# Designing a minibinder for a ribosomal subunit interface protein

A cysteine in a loop is the most unusual residue of this binding site, which it shares with several aromatic and acidic side chains. The target is the ribosomal subunit interface protein from unclassified Candidatus Dependentiae, and the design is a 68-residue minibinder that meets it with two helices.

Target sequence: MQHRIFFGGCERTKVFDDHLNEQLKKIERFLEAEPSPRIIEVNVHFHAPRSLYEVRARVKTRNYDCFAEHSGTDYYAEVNEVVDRLYTQLRNQNQKINQQHKRGCDKTCRAQAAEELVHYDILEDNDEV

Starting binder: LEMLKEKIHFLQFQHKSLMPYLQRVKAQLRAAGGRSPRLKRKIRDAEEEGSEMQHQIHRLQKMYRALA

Structure prediction before any mutation:
């Protein structure tokens, strides 16, 4: 998977970079079965006059083309919101694709109530605030 | 001189963004019963980064006062 991460008007830090990469793993796991190319592009821009961060992200694969953006004063929270919006778009587009295809695989995965428990990991990974 | 002032403001704002994140991770650790090495690492990294930002802010503020 190709990651294209850009920072404008601001500098990346270790803590933010680790947070961003952790959030992007949710997208990567969703796209695990997708053929190449798989591109995630993230742009983080700080508007010094307005003291605002703008986070934009796009996911582009053969089957998906999703875009989200959010602005605010807390770019950790902006990343969370953008990634959550991308994930929601991916799920919605995946449902449309599955309706067009005669595939039942994802039903089995969901039926593992097992998703389990993912509830605890999701809370830890999903800093949506 | 003006560039120095802008650098100070940027670092102050960056530190301001880091603090809510740190509080959210601390809250997650409390919810996990204080027993997550992964969350403890995140807290340590964020506290170290915040301390470094504060030191740099103080140094730049001293420079600014000396030049102004």
């Amino acid at each position: 998977m190709q990651h294209r991460i850009f920072f404008g008007g601001c500098e990346r830090t270790k803590v933010f970079d680790d947070h961003l990469n952790e959030q992007l793993k949710k997208i990567e796991r969703f796209l695990e079965a997708e053929p190449s190319p798989r591109i995630i592009e993230v742009n983080v821009h700080f508007h010094a006059p307005r003291s605002l961060y703008e986070v934009r992200a796009r996911v582009k694969t053969r089957n998906y083309d999703c875009f989200a953006e959010h602005s605010g004063t807390d770019y950790y929270a902006e990343v969370n919101e953008v990634v959550d919006r991308l994930y929601t778009q991916l799920r919605n587009q995946n449902q449309k694709i599955n309706q067009q295809h005669k595939r039942g695989c994802d039903k089995t995965c969901r039926a593992q109530a097992a998703e389990e428990l993912v509830h605890y990991d999701i809370l830890e990974d999903n800093d949506e605030v | 001189l003006e560039m120095l002032k802008e650098k100070i403001h940027f670092l102050q704002f960056q530190h301001k963004s880091l603090m809510p994140y740190l509080q959210r991770v601390k809250a997650q650790l409390r919810a996990a019963g204080g027993r997550s090495p992964r969350l403890k690492r995140k807290i340590r990294d964020a506290e170290e980064e915040g301390s470094e930002m504060q030191h740099q802010i103080h140094r730049l503020q001293k420079m600014y006062r000396a030049l102004a």

Every structure and outcome here comes from computation, and no affinity has been measured. Each mutant is made from the best design so far, called the reference, and compared with it. Substitutions are always in the binder.

1. What does R24->D/D45->K do, reversing one charge on each helix? Binder R24 forms a salt bridge with target D74, while binder D45 pairs with target K14 and lies near the like-charged target D18. The mutant is predicted to weaken binding greatly, and it yields no reliable bound structure. An acid facing target D74 and a lysine facing target K14 could both be repelled, but their effects cannot be separated here.

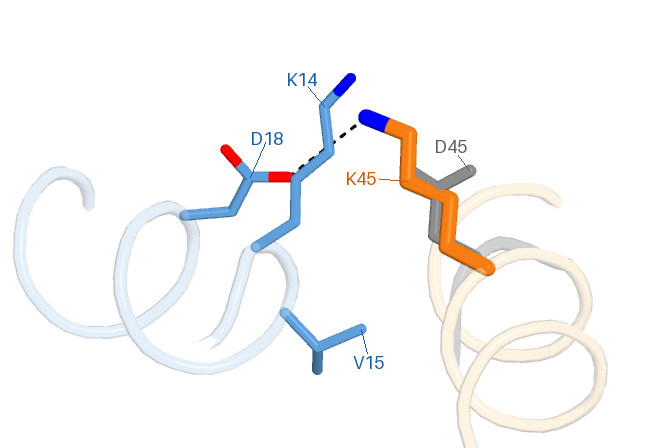
D45->K beside target K14, V15 and D18, with the old side chain in gray, the new one in orange and target residues in blue. These views use one predicted model apiece and draw its polar contacts as dashes; some don't hold up in repeat predictions, and the text doesn't count them.

2. How does Y21->E fare on the first helix, where the tyrosine rests against target V15, H19 and Y76? Predicted binding is far weaker. The binder cannot be placed with confidence, so there are no new contacts to inspect. Glutamate probably suits this largely nonpolar patch poorly, since it has no ring and its charge is costly to bury.

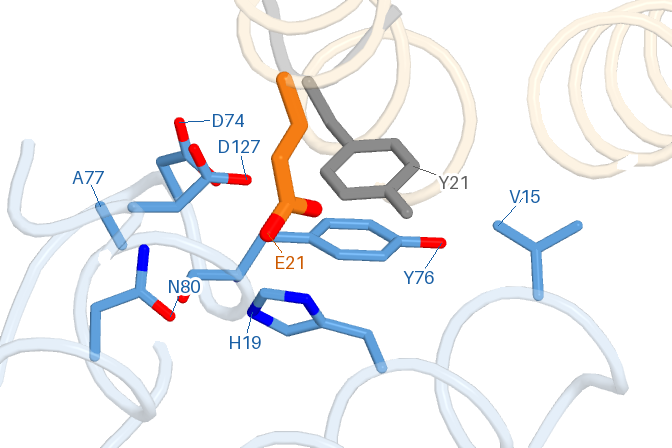
Y21->E, with the mutant laid onto the earlier design's pose, among target V15, H19, D74, Y76, A77, N80 and D127.

3. What about Y21->N, which offers a neutral side chain to the same three target residues? This too is predicted to weaken binding sharply, again leaving the pose uncertain. Charge is therefore unlikely to be the whole explanation. Asparagine is small and polar, and presumably cannot cover the surface that tyrosine does.

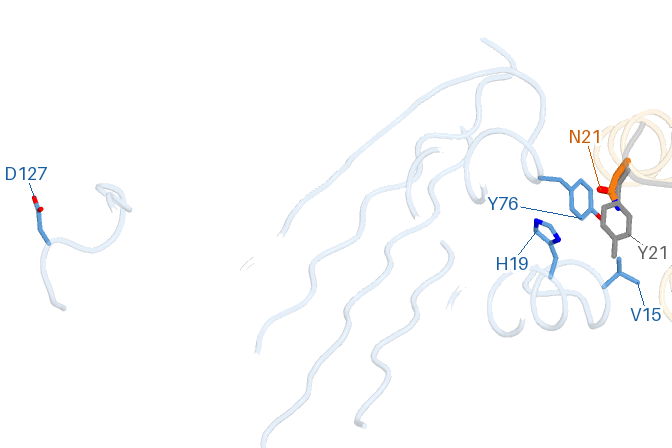
Y21->N near target V15, H19, Y76 and D127.

4. What follows from R24->K/K42->H, given that binder R24 pairs with target D74 and binder K42, on the second helix, with target E22? Binding is predicted to weaken. Binder K24 finds no lasting partner, H42 leans on target V15, and binder Q14 loses its hydrogen bond to the backbone of target E11. Lysine is shorter than arginine and histidine is mostly uncharged, which may explain why both salt bridges disappear.

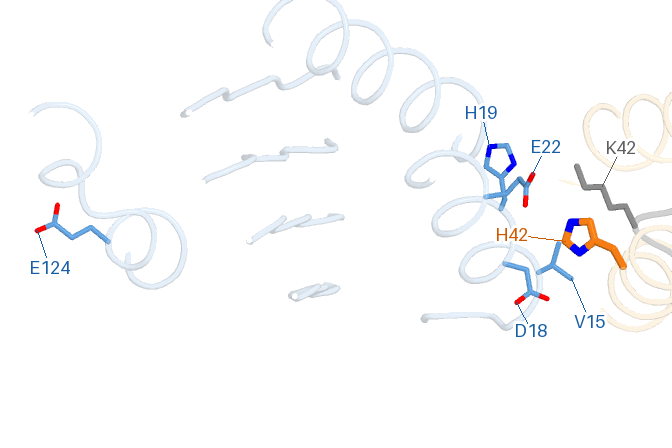
K42->H with target V15, D18, H19, E22 and E124.

5. How does Y21->H compare, putting a different ring against target V15, H19 and Y76? It is predicted to weaken binding, though less than glutamate or asparagine. Histidine still touches target H19 and Y76 but misses V15. Taken together, the substitutions at this position suggest that a ring helps, and that it should be large enough to span the patch.

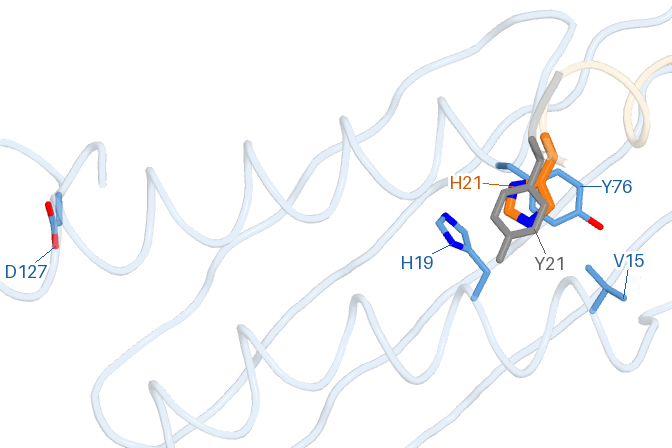
Y21->H alongside target V15, H19, Y76 and D127.

6. What happens with F13->M, replacing a first-helix ring that contacts target F46, S51, Y53 and T73? Predicted binding is essentially unchanged, and the starting design remains the reference. Methionine keeps only target F46 and S51, while binder F10 gains contact with target E11 and binder S17 with target Y76. These gains may offset the loss of the ring.

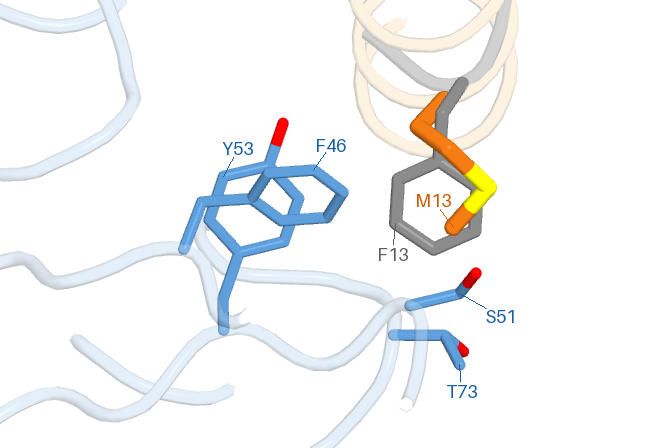
F13->M among target F46, S51, Y53 and T73.

7. What is the effect of S17->E/R38->M? Binder S17 hydrogen-bonds to the backbone of target T73 and touches target Y75, while binder R38, on the second helix, pairs with target E22. The computed result is much weaker binding, with no dependable pose. Glutamate may crowd the serine's space and repel target D74, and methionine cannot form a salt bridge, so either substitution could be responsible.

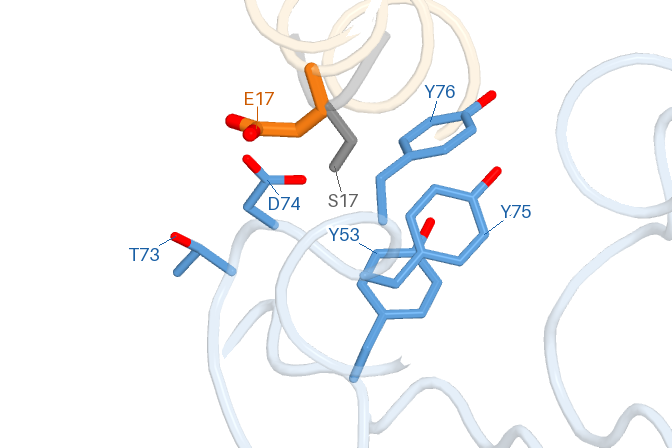
S17->E with target Y53, T73, D74, Y75 and Y76.

8. Does the one-carbon shortening in E49->D matter? From the second helix, the glutamate lies against target T13 and V15, hydrogen-bonding to the former and to the backbone of the latter. The substitution is predicted to weaken binding severely, and the binder's placement becomes uncertain. Because the charge is the same, the likely problem is reach: hydrogen bonds need the carboxylate at a particular distance and angle.

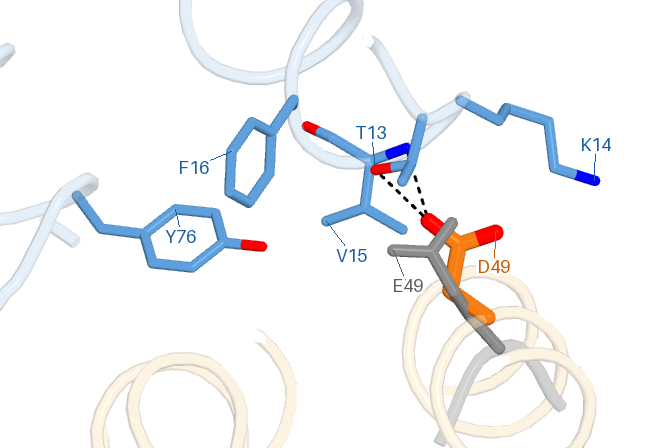
E49->D near target T13, K14, V15, F16 and Y76.

9. What does F13->M/Q56->R bring? Binder F13 touches target F46, S51, Y53 and T73, whereas binder Q56, on the second helix, has no consistent target partner. The pair is predicted to strengthen binding greatly and becomes the reference. Binder R56 forms a salt bridge with target E11, and binder M13 touches only target F46. Binder H9 now meets target F46 and A48, and binder F10 reaches target E11. Since F13->M alone is neutral, the arginine and its new charge pair probably drive the gain, although they may need the methionine alongside.

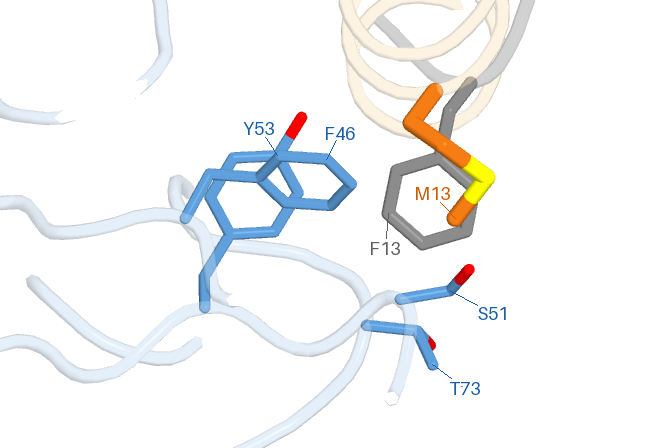
F13->M, as part of F13->M/Q56->R, beside target F46, S51, Y53 and T73.

10. How does the first helix take the aromatic pair Q14->F/R24->Y? Binder Q14 sits against target C10, E11 and Y75, with hydrogen bonds to Y75, the E11 backbone and, through its own backbone, target Y53. Binder R24 pairs with target D74. Predicted binding falls steeply. Binder F14 touches target T13 and Y75 without those hydrogen bonds, and Y24 makes no stable contact. Binder F10 picks up target Y53, but binder S17 loses target Y75. The rings apparently cannot replace the polar links, though each one's share of the loss is unknown.

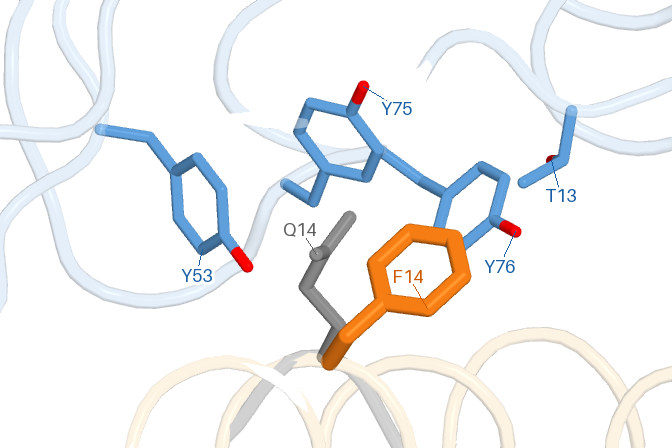
Q14->F, with the old binder laid onto the new pose, near target T13, Y53, Y75 and Y76.

11. What comes of E49->W, placing a large ring where glutamate hydrogen-bonds to target T13 and the V15 backbone? Binding is predicted to be far weaker. Tryptophan still touches both residues but makes neither hydrogen bond, and binder H9 loses target A48. As with aspartate, the result suggests that this spot needs a well-placed hydrogen-bond acceptor.

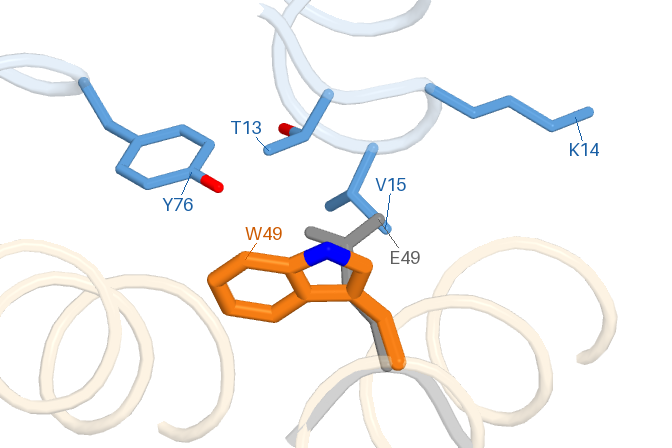
E49->W beside target T13, K14, V15 and Y76.

12. Where does F10->V/R56->Q lead? Binder F10, on the first helix, covers target G9, C10, E11 and F46, and binder R56 pairs with target E11. The mutant is predicted to weaken binding. Valine retains only target C10 and F46, and glutamine has no regular partner. Binder K7 also loses its salt bridge to target E11, and binder H9 its contact with target A48. A looser hold on the target's cysteine loop is the likely cause, and both substitutions may contribute.

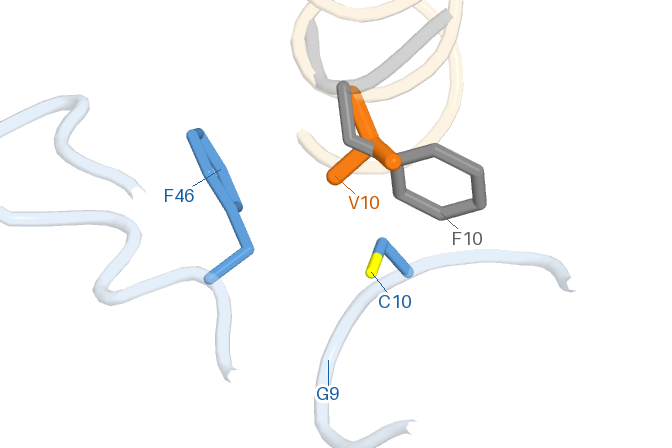
F10->V, with the old binder laid onto the new pose, next to target G9, C10 and F46.

13. What changes with K7->R/S17->F, both on the first helix? Binder K7 pairs with target E11, while binder S17 bonds to the backbone of target T73 and touches target Y75 and Y76. Modelled binding weakens. The arginine only grazes target E11, the phenylalanine lies on target T73, D74 and Y75, and binder Q14 loses target C10. The added bulk seems not to repay the missing salt bridge and hydrogen bond.

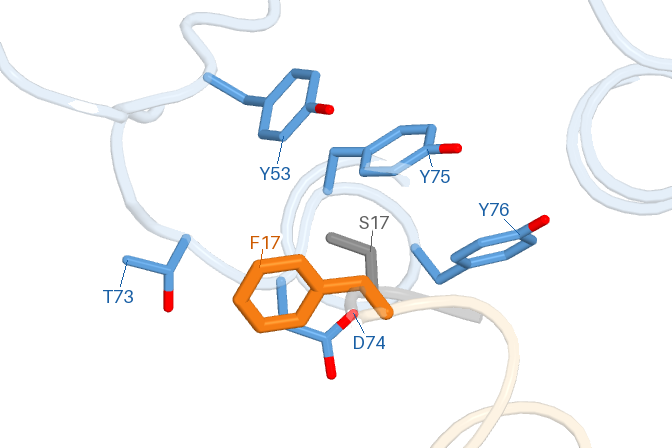
S17->F among target Y53, T73, D74, Y75 and Y76.

14. How does D45->H play out, removing an acid that pairs with target K14 but sits close to target D18? Predicted binding stays about level, so the reference stands. Histidine merely brushes target V15. An attraction and a repulsion disappear together, and they may roughly cancel.

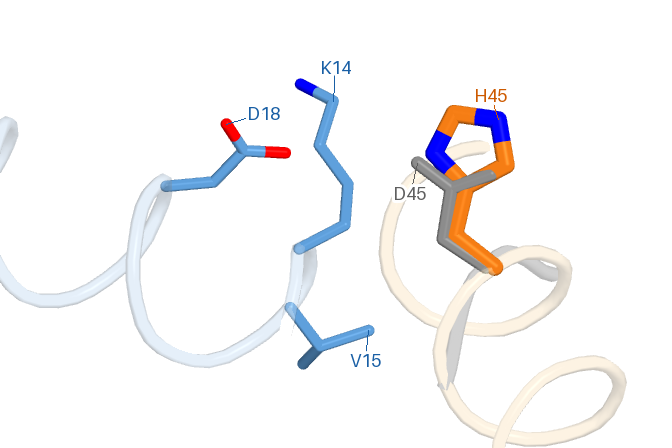
D45->H near target K14, V15 and D18.

15. What does P20->A do within the first helix, where the proline only skims target D74? It is predicted to strengthen binding, and the mutant becomes the reference. Alanine touches target D74 just as lightly, while binder S17 gains contact with that residue and binder D45 loses its salt bridge to target K14. These contacts do not clearly explain the gain. Proline interrupts a helix's backbone hydrogen bonds, so alanine may steady the stretch carrying binder S17 and Y21.

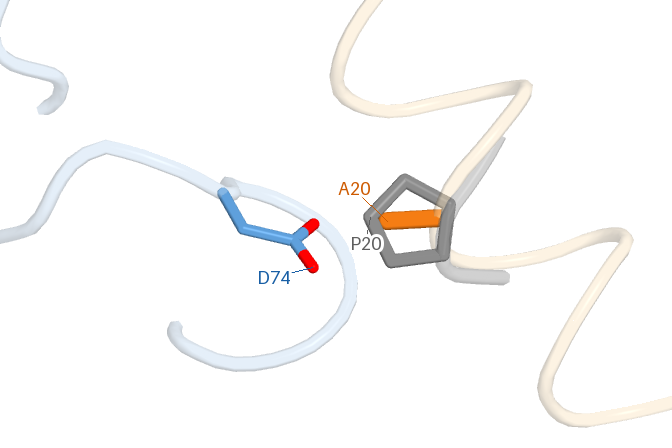
P20->A next to target D74.

16. What if M13->F/R56->Q restores two starting residues, replacing the methionine on target F46 and the arginine paired with target E11? The prediction is a large loss of binding. Phenylalanine again touches target F46, S51, Y53 and T73, but glutamine holds on to nothing in the target. Binder H9 leaves target F46 and A48, and binder F10 leaves target G9. The missing salt bridge and these neighboring losses plausibly outweigh the ring's wider contact.

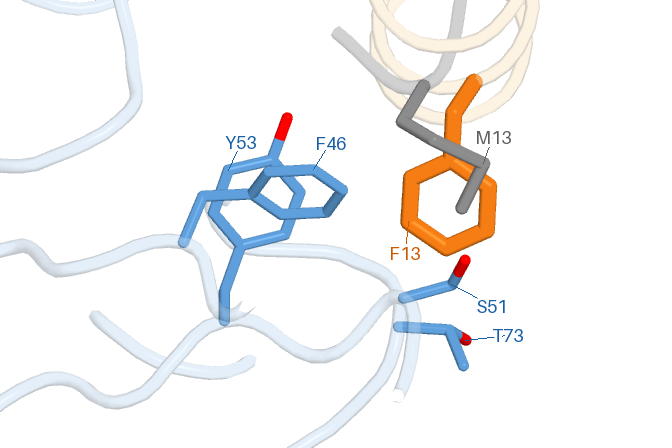
M13->F with target F46, S51, Y53 and T73.

17. How does M13->I fare, exchanging the side chain on target F46 for a branched one of similar size? It is predicted to weaken binding greatly. Isoleucine touches target F46 and S51, and binder D45 regains target K14, but binder H9 again loses target F46 and A48, and binder F10 loses target G9. Branching close to the backbone may keep this part of the helix from settling as it can with flexible methionine.

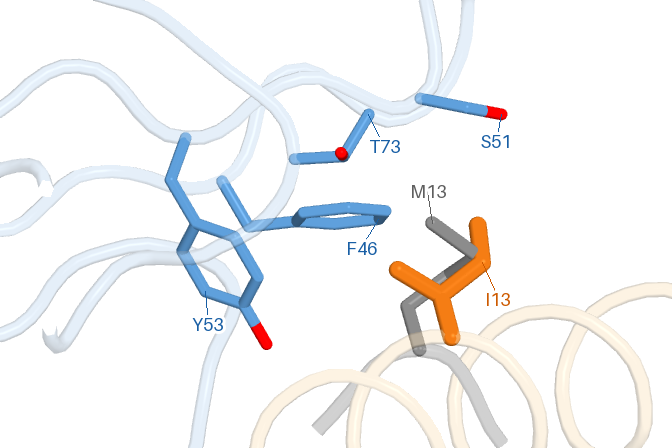
M13->I beside target F46, S51, Y53 and T73.

The best design overall is mutant 15, which carries F13->M/P20->A/Q56->R. Its interface is modelled with confidence, and it is predicted to bind far more strongly than the starting design.

Final binder: LEMLKEKIHFLQMQHKSLMAYLQRVKAQLRAAGGRSPRLKRKIRDAEEEGSEMQHRIHRLQKMYRALA

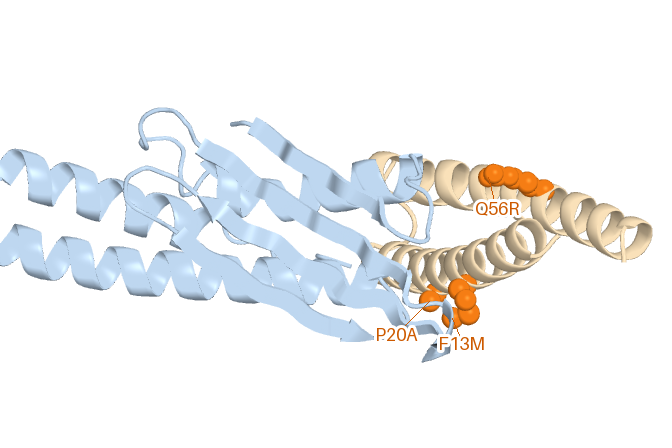
The whole final complex, with the target in pale blue, the binder in pale orange and the side chains that differ from the start as orange spheres.

For this target, the predictions favor a first helix with large aromatic side chains at binder positions 10 and 21, the former over the target's cysteine loop and F46, the latter across target V15, H19 and Y76. Between them, binder Q14 and the small S17 supply hydrogen bonds, although both are changed only alongside other residues. Alanine is preferred to proline at position 20. At position 13, methionine is favored over isoleucine and ties with phenylalanine in the starting design.

Around that core, the predictions favor basic residues facing the target's acids: binder R56 and K7 at target E11, binder R24 at target D74, and binder R38 and K42 at target E22. The evidence is clearest for R56, as the others rest on paired substitutions. Binder position 49 does best with the reach and hydrogen bonding of glutamate, while position 45 tolerates histidine. The changes to avoid are small polar residues at 21, a shorter acid or a bulky ring at 49, and combinations that give up salt bridges and hydrogen bonds for extra bulk.